# Substitutions in a minibinder against an iron-sulfur cluster assembly accessory protein

The target is an iron-sulfur cluster assembly accessory protein from a Gammaproteobacteria bacterium.

Target sequence: MLTITADAAAFIRQSAEQGNAQGLSLRVAAQRKESGEIEYAIGFDEATDDDIEFKTADVKVIVSPVYADLLQNCVMDYAEITPGERRIIFMNPNDPAYVPPTNVSGDVPQK

Starting binder sequence: GRRLFWEAISNDLIIEVQIDLDDNGNAELYINYSPYYEGVSDKEIKEHLVFVLREPFKRISKEDREKVLEKLEKNEKISPKVAREAIKELRRQ

This is the structural model for those sequences.
Amino acid sequence: MLTITADAAAFIRQSAEQGNAQGLSLRVAAQRKESGEIEYAIGFDEATDDDIEFKTADVKVIVSPVYADLLQNCVMDYAEITPGERRIIFMNPNDPAYVPPTNVSGDVPQK
Amino acid sequence: GRRLFWEAISNDLIIEVQIDLDDNGNAELYINYSPYYEGVSDKEIKEHLVFVLREPFKRISKEDREKVLEKLEKNEKISPKVAREAIKELRRQ
């Protein structure tokens, strides 16, 4: 199933507070493009009867069973992808464009 | 009033949308997008835009959806061609 890092969970909780969405769950939607790559949509939303609901790192998450398989073994993180800029990223082995982190430290470039 | 903020993420770009619905029946739509590289196609932008709007559209009335689509058509961040194609797809749902 989808997991969320502590950094991502902290960012999500802060975003919920700032957006006055503390009573809502985080919806993580996913869709496979024609290329085979996966795109994601996130937002605060209310659960429906058909949603898969779980809690991780003190964040309530909802995912539809329609696309839940696309999120299997996926990790949502909040990380710096360009210098000085952090954002939500998805490390998803089901995405053909995903390149797992290599054994690097510091600023060794990755493709 | 309601505020719906959604973010769509892919390997090519990120799109953020904010929909503000006031108590008088007015709608506003704010869009930011950040391509990760030069030459991200109109098709990619349109597909991502449809995806990021589809989810909040499930939570608002058909009347409010139409108001948001009217704002999309006039939005400065999105080319008129991309906006019209996205609107066509969003209305089919």
């Amino acid at each position: 199933m989808l997991t969320i890092t502590a950094d991502a969970a902290a960012f999500i909780r802060q975003s919920a507070e700032q957006g006055n969405a503390q009573g809502l769950s985080l919806r993580v939607a996913a869709q496979r493009k024609e290329s085979g790559e996966i795109e994601y949509a996130i937002g605060f939303d209310e659960a429906t009867d058909d949603d898969i609901e779980f809690k991780t790192a003190d964040v309530k998450v909802i995912v539809s069973p329609v696309y839940a398989d696309l999120l299997q073994n996926c990790v949502m993180d909040y990380a710096e992808i360009t210098p000085g800029e952090r954002r939500i990223i998805f490390m998803n082995p089901n995405d053909p464009a995903y390149v797992p982190p290599t054994n690097v430290s510091g600023d060794v470039p990755q493709k | 009033g309601r505020r719906l903020f959604w973010e769509a993420i892919s390997n090519d770009l990120i799109i953020e949308v904010q929909i503000d619905l006031d108590d008088n029946g007015n709608a506003e739509l704010y869009i930011n997008y950040s391509p990760y590289y030069e030459g991200v196609s109109d098709k990619e932008i349109k597909e991502h835009l449809v995806f990021v709007l589809r989810e909040p559209f499930k939570r608002i009335s058909k009347e409010d959806r139409e108001k948001v689509l009217e704002k999309l058509e006039k939005n400065e961040k999105i080319s008129p061609k991309v906006a019209r194609e996205a609107i066509k797809e969003l209305r089919r749902q």

All structures and binding outcomes here are a computer model's predictions, not measurements.

1. The starting binder is the first reference. Its Asn11 hydrogen-bonds to target Asp95, its Asp12 forms a salt bridge with target Lys33, and its Ile14 rests on target Arg87. What do Asn11Met, Asp12Glu and Ile14Tyr do together? Predicted affinity falls. Glu12 and Tyr14 keep the old partners, but Met11 trades the hydrogen bond for contact with target Ala97. Binder Ile9 also leaves target Ile88, and binder Glu44 loses its salt bridge to Lys33. Any of these losses could contribute.

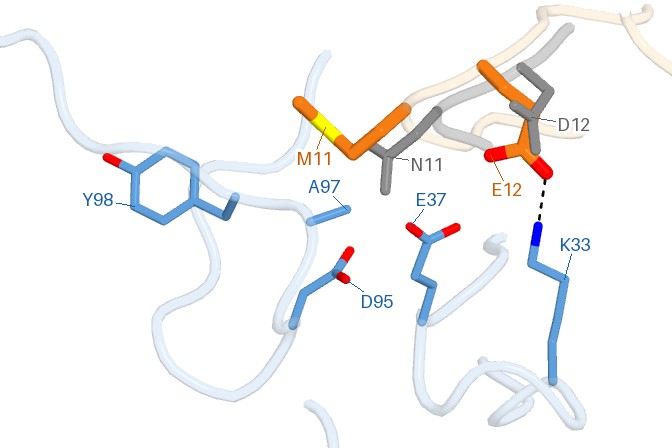
Asn11Met and Asp12Glu near target Lys33, Glu37, Asp95 and Ala97, with old side chains gray, new ones orange and target residues blue. Here and below, any dashes link polar atoms that lie close in one sampled model; the text counts only contacts that most of the models share.

2. Binder Ile9 pairs its backbone with target Tyr40 and touches target Ile88 and Phe90, while binder Phe51, on the first helix, covers target Ala29 to Gln31 and Glu39 to Ala41. How does a variant with Ile9Ala and Phe51His fare? It is a far poorer predicted binder, and the model cannot place it reliably. Shrinking one hydrophobic side chain and making the other polar probably removes important packing, though their effects cannot be separated.

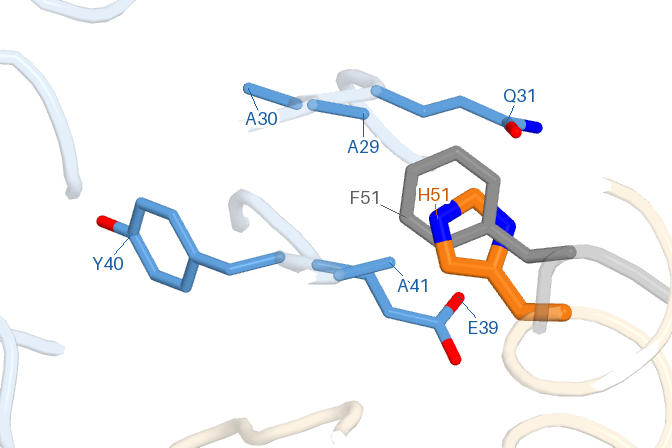
Phe51His with target Ala29 to Gln31 and Glu39 to Ala41.

3. On the binder's first strand, Ala8 grazes target Tyr40 and Ala41; on its first helix, Glu55 touches target Ala29 near the similarly charged Asp45. What follows from Ala8Trp and Glu55Ile? Predicted affinity falls sharply. Trp8 meets target Glu39, Ile55 makes only faint contact, and the binder shifts, losing polar links to target Asp95 and Lys33. The large indole may not fit where a methyl group sat.

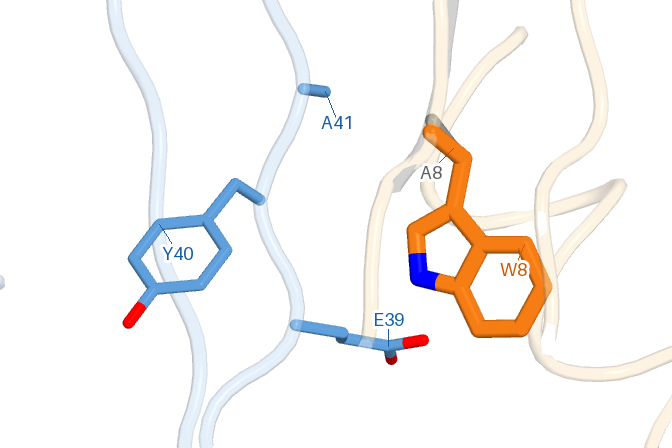
Ala8Trp beside target Glu39, Tyr40 and Ala41.

4. Ile14, on the binder's second strand, lies against target Arg87, whereas binder Arg54 has no stable partner on the target. How do Ile14Tyr and Arg54Tyr compare with the reference? The variant is inferior by the score. Tyr14 still lies against Arg87 and Tyr54 gains no partner, so the contacts do not explain the decline.

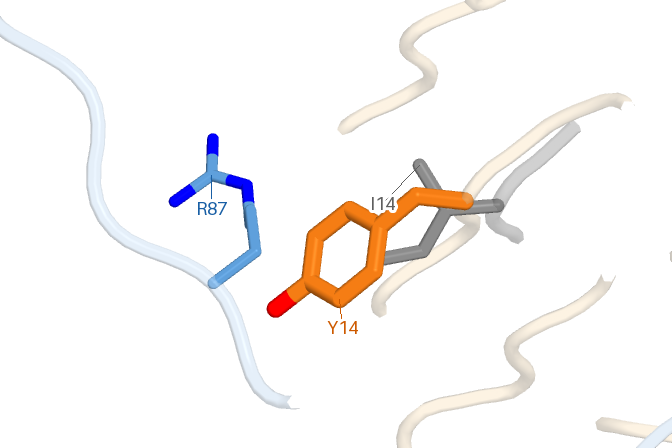
Ile14Tyr beside target Arg87.

5. Binder Glu7 shares a backbone hydrogen bond with target Ile42, and binder Glu47 brushes target Glu39. What is the effect of Glu7Met and Glu47Asn? Predicted affinity rises, and this variant becomes the reference. Met7 keeps the backbone bond and nestles against target Phe11, Ile42 and Ile88, while Asn47 makes no lasting contact. Methionine plausibly suits this hydrophobic patch better than glutamate, although shedding negative charge near an acidic target may also help.

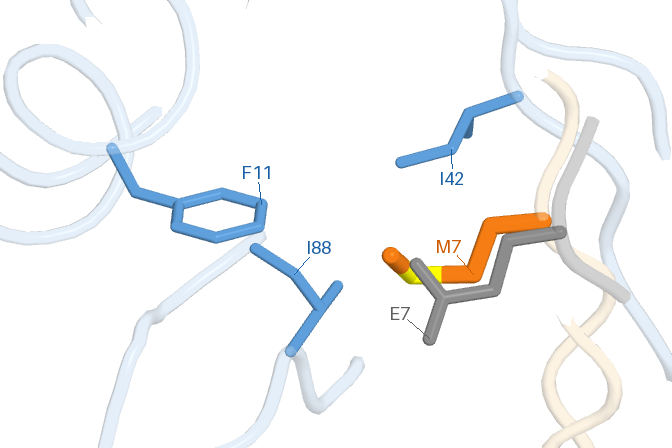
Glu7Met with target Phe11, Ile42 and Ile88.

6. Binder Asn11 now hydrogen-bonds to target Glu37 and Asp95, binder Lys43 pairs with target Glu34, and binder Glu73 makes no regular contact. What happens with Asn11Pro, Lys43Arg and Glu73Arg? The result is a much poorer predicted binder. Pro11 touches target Glu37 and Ala97, and neither arginine engages the target. Proline cannot make asparagine's side-chain hydrogen bonds and restricts the loop, which may account for part of the drop.

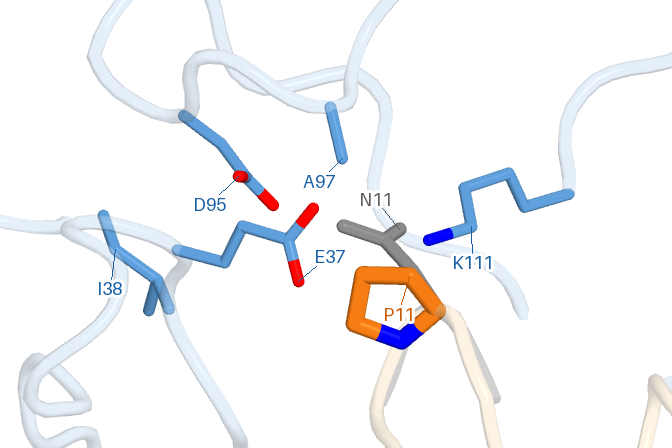
Asn11Pro near target Glu37, Asp95 and Ala97.

7. Binder Ser10 touches target Glu39, and binder Lys43 and Arg59 form salt bridges with target Glu34 and Asp45, respectively. Where do Ser10Arg, Lys43Glu and Arg59Ile lead? Predicted affinity falls. Both bridges disappear, though Ile59 still touches Asp45. Arg10 keeps contact with Glu39 but brings its positive charge up against target Lys33, and binder Asn11 loses its hydrogen bonds. Repulsion and a disturbed loop are plausible causes.

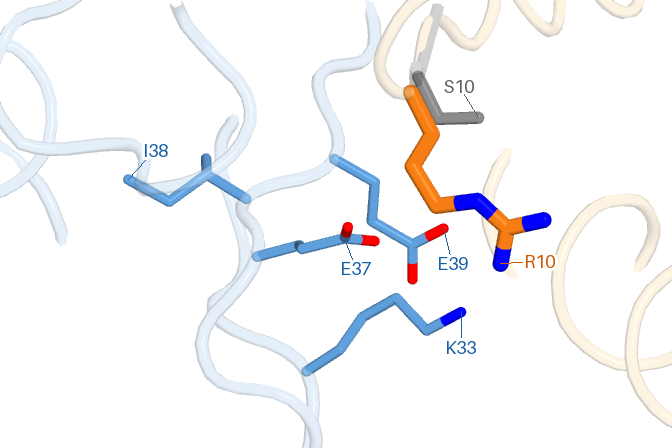
Ser10Arg among target Lys33, Glu37 and Glu39.

8. Binder Met7 contacts target Phe11, Ile42 and Ile88, while binder Glu44 pairs with target Lys33. Do Met7Phe and Glu44Gln change the prediction? By the score, the variant is inferior. Phe7 retains the backbone bond but packs against Ile42 alone, and Gln44 loses hold of the target. A rigid ring may follow this patch less well than flexible methionine, or the missing salt bridge may matter more.

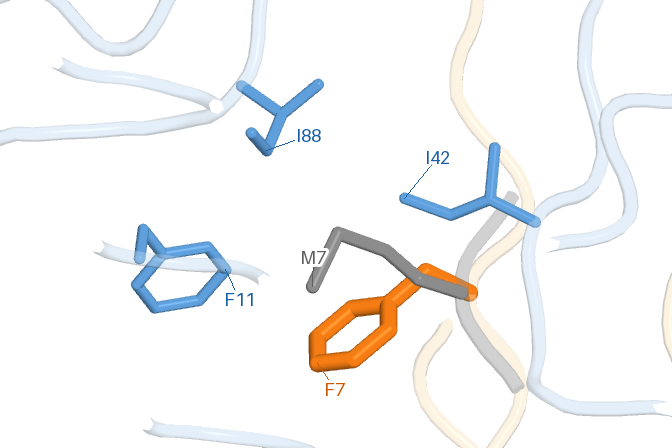
Met7Phe with target Phe11, Ile42 and Ile88.

9. Along the binder's first strand, Arg3 has no consistent partner, Met7 sits on the target's hydrophobic patch, and Ala8 skims target Tyr40 and Ala41. What comes of Arg3Ser, Met7Phe and Ala8Ile? Predicted affinity falls steeply, and no dependable bound arrangement emerges. Added bulk at neighboring positions might prevent the strand from pairing with the target, but there are no reliable contacts to check this against.

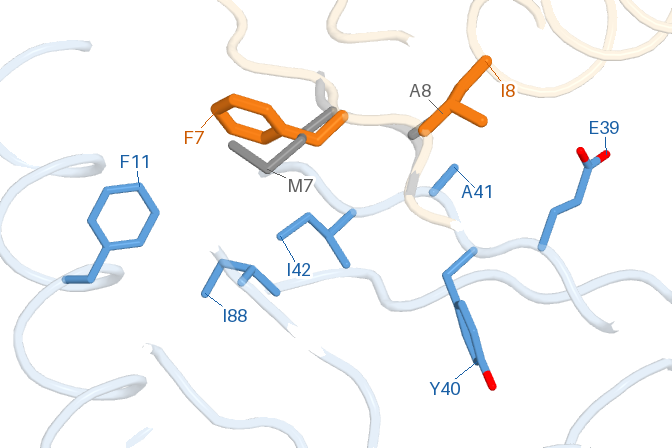
Met7Phe and Ala8Ile with target Phe11, Glu39 to Ile42, and Ile88.

10. Binder Phe5 lightly touches target Ile42 to Phe44, binder Lys43 pairs with target Glu34, and binder Phe51 covers the surface around target Ala29 and Ala41. How do Phe5Arg, Lys43Met and Phe51Pro perform? They give a far poorer predicted binder. Arg5 gains hydrogen bonds to the backbone of target Ser15 and Phe44, but Met43 and Pro51 are disengaged. Proline removes the aromatic packing and may distort the helix, probably outweighing the new bonds.

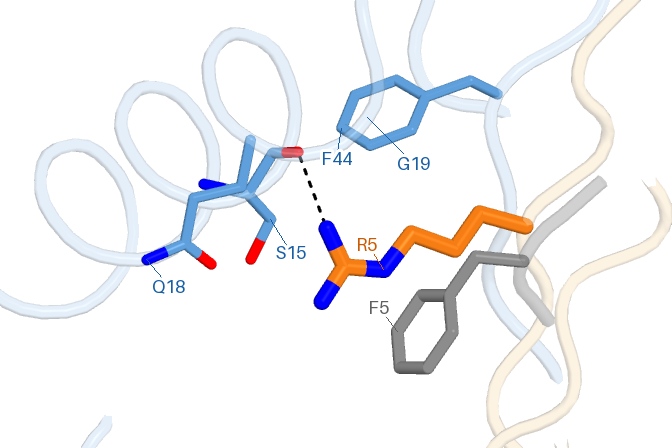
Phe5Arg near target Ser15, Gln18, Gly19 and Phe44.

11. Binder Ala8 lies just within reach of target Tyr40 and Ala41, binder Ile9 contacts target Ile42, Ile88 and Phe90, and binder Phe51 spans the target strands bearing Ala29 and Ala41. What do Ala8Phe, Ile9Met and Phe51Ile produce? This variant is far inferior by the score. Met9 preserves its predecessor's contacts, Phe8 presses on target Glu39, and Ile51 merely grazes it. The binder's loop loses bonds at Asn11 and Asp12. Crowding at position 8 and the missing ring at 51 are the likelier causes.

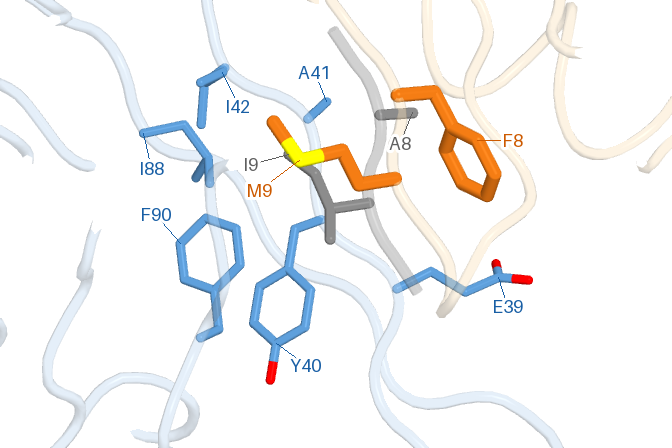
Ile9Met and Ala8Phe with target Glu39 to Ile42, Ile88 and Phe90.

12. Binder Phe5 skims target Ile42 to Phe44, binder Tyr36 leans on target Arg87, and binder Arg59 pairs with target Asp45. What changes with Phe5His, Tyr36Ser and Arg59His? Predicted affinity falls. His5 remains peripheral, Ser36 no longer reaches Arg87, and His59 replaces the salt bridge with a hydrogen bond. Lost tyrosine packing and weaker attraction from a largely neutral histidine could both contribute.

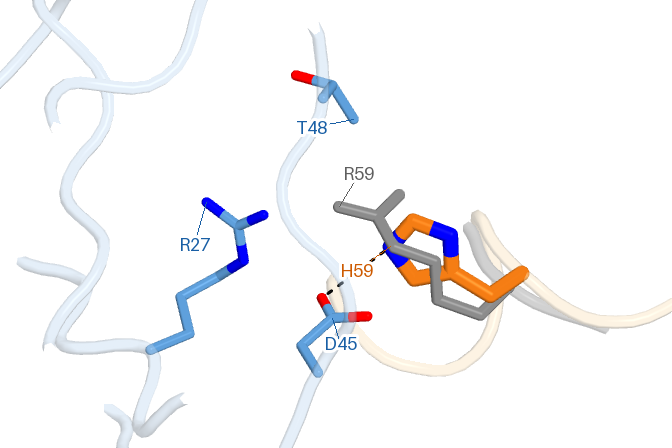
Arg59His near target Arg27, Asp45 and Thr48.

13. Binder Ala8 makes slight contact with target Tyr40 and Ala41, and binder Asp12 pairs with target Lys33. How does the design respond to Ala8Phe and Asp12Pro? It becomes a much poorer predicted binder. Phe8 meets target Glu39, Pro12 only brushes target Arg87, and binder Asn11 loses its hydrogen bonds. Every variant enlarging Ala8 has suffered badly, which suggests limited room, although none changes that position alone.

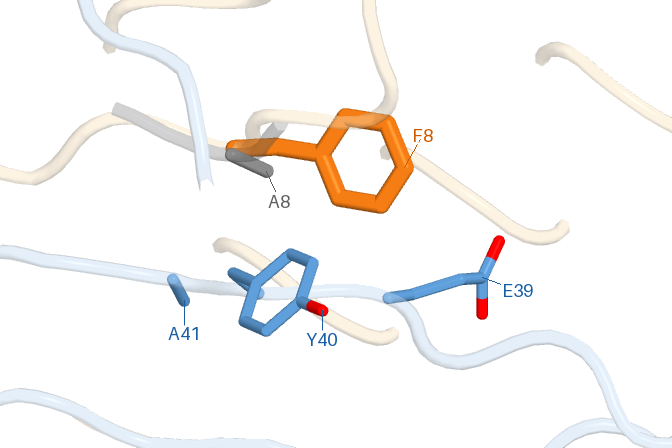
Ala8Phe beside target Glu39, Tyr40 and Ala41.

14. Binder Ile9 sits among target Ile42, Ile88 and Phe90, binder Asp12 pairs with target Lys33, and binder Tyr37 just reaches target Lys111. What results from Ile9Lys, Asp12Tyr and Tyr37Glu? There is a large fall in predicted affinity. Lys9 keeps the backbone bond and touches target Ile89 and Phe90, Tyr12 hydrogen-bonds to target Glu37, and the binder's own Glu37 finds no partner. Placing a charge in a hydrophobic site while giving up a salt bridge is probably costly.

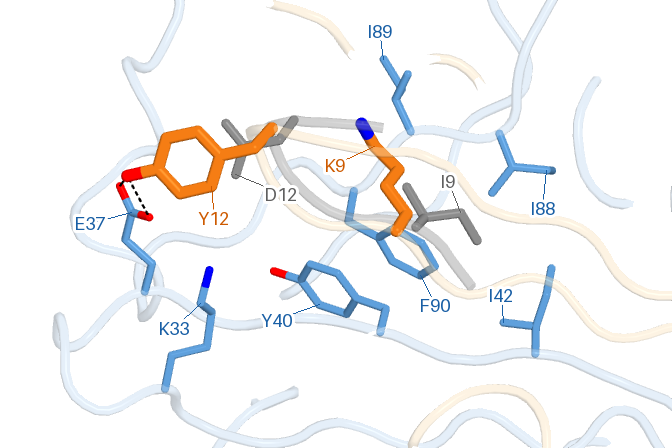
Ile9Lys and Asp12Tyr with target Lys33, Glu37, Tyr40 and Ile88 to Phe90.

15. Binder Phe5 has only glancing contact with target Ile42 to Phe44, while binder Lys43 forms a salt bridge with target Glu34. What do Phe5Gly and Lys43Gln do? Predicted affinity is about unchanged, and the reference is kept. Gly5 still skims the same residues, and Gln43 loses the bridge. Both ring and bridge appear dispensable, so earlier variants altering Lys43 may well have suffered from their other substitutions.

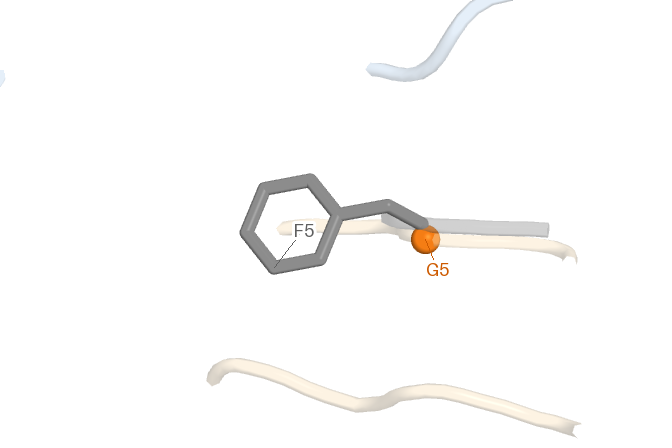
Phe5Gly on the binder, with no target residue close enough to draw.

16. Binder Asp12 and Glu44 both form salt bridges with target Lys33. How does a variant with Asp12Gln and Glu44Asp compare? It is a poorer predicted binder. Gln12 offers Lys33 a neutral hydrogen bond, the shorter Asp44 loses contact, and binder Asn11 lets go of target Asp95. Lys33 seems to favor acidic partners with enough reach to meet it.

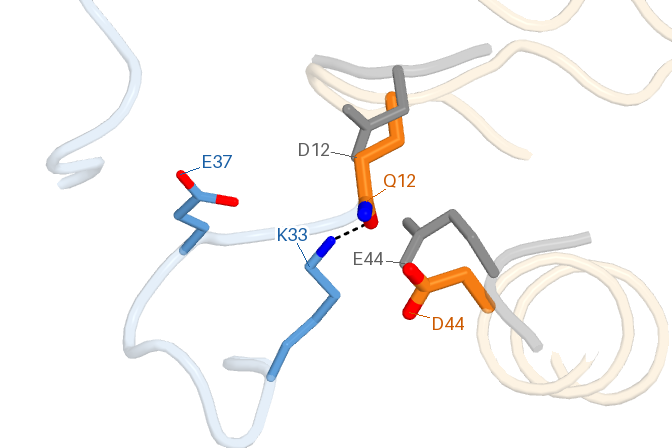
Asp12Gln and Glu44Asp near target Lys33 and Glu37.

17. Binder Ile14 rests on target Arg87, binder Ser34 grazes the same residue, and binder His48 hydrogen-bonds to target Glu39. What is the effect of Ile14Gln, Ser34Glu and His48Leu? The variant is superior by the score and becomes the reference. Leu48 packs against Glu39, Gln14 scarcely touches Arg87, and binder Glu34 sits near the like charge of target Glu85. Binder Ala8 settles onto target Ala41, while Met7 loses packing with target Phe11 and Ile42, and Ile9 with Ile42. A closer fit around Leu48 and Ala8 may help, but these mixed changes give no clear explanation.

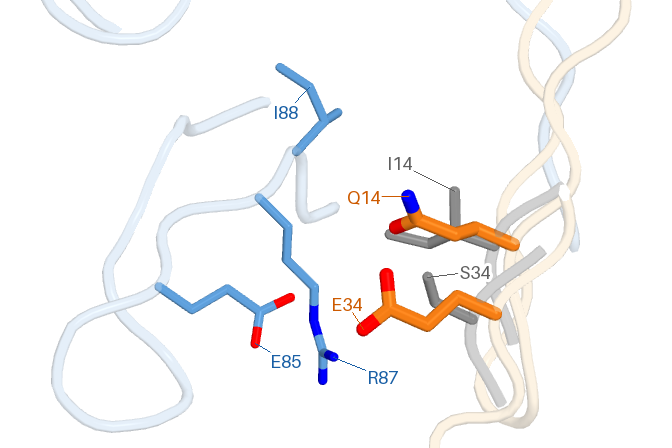
Ser34Glu and Ile14Gln near target Glu85, Arg87 and Ile88.

18. Binder Trp6 spreads across target Arg27, Ala41 to Gly43 and Asp45, binder Glu55 touches target Ala29, and binder Arg59 pairs with Asp45. What follows from Trp6Phe, Glu55Val and Arg59Leu? Predicted affinity falls. Phe6 covers only Ile42 and Gly43, Val55 brushes Arg27, and Leu59 touches Asp45 without a salt bridge. The smaller ring and the lost charge pair are both credible causes.

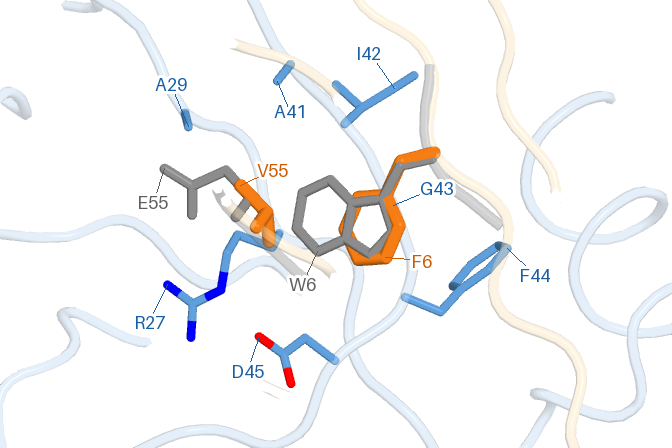
Trp6Phe and Glu55Val with target Arg27, Ala29 and Ala41 to Asp45.

19. Ala27 and Ile31 on the binder's third strand, and Arg84 on its third helix, make no sustained contact with the target. How do Ala27Val, Ile31Val and Arg84Glu fare? The variant is roughly level by the score, so the reference stands. The new residues also stay out of the interface, which probably explains the lack of effect.

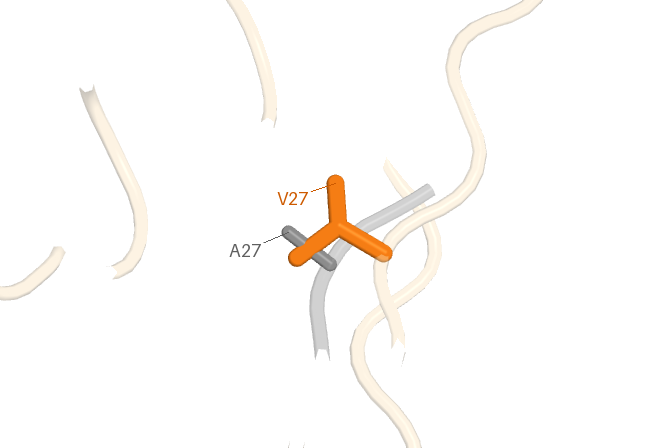
Ala27Val on the binder, with no target residue near enough to show.

The best design is variant 17, which carries Glu7Met and Glu47Asn together with Ile14Gln, Ser34Glu and His48Leu. It is a far better predicted binder than the start, and its interface is modelled with confidence.

Final binder sequence: GRRLFWMAISNDLQIEVQIDLDDNGNAELYINYEPYYEGVSDKEIKNLLVFVLREPFKRISKEDREKVLEKLEKNEKISPKVAREAIKELRRQ

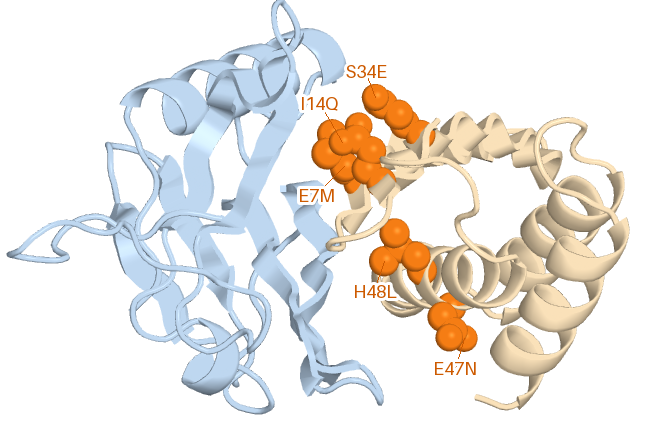
The final complex, with the target pale blue, the binder pale orange and side chains that differ from the start as orange spheres.

The predictions favor a binder strand whose positions 7 and 9 pair with the backbone of target Ile42 and Tyr40. Because substitutions always came in groups, the side-chain preferences are inferences: a broad aromatic at binder position 6, flexible methionine at 7 (though its packing varies), a small residue at 8, and a hydrophobe at 9 against target Ile88 and Phe90. On the binder's first helix, they favor phenylalanine at 51 over target Ala29 and Ala41, and accommodate leucine at 48 and asparagine at 47.

Around this core, the predictions favor binder Asn11 for hydrogen bonds to target Glu37 and Asp95, binder Asp12 and Glu44 for target Lys33, binder Arg59 for target Asp45, and binder Tyr36 against target Arg87. In the binder, they argue against bulk at position 8, charge at 9, proline at 11 or 12, tyrosine at 14, and loss of the phenyl ring at 51.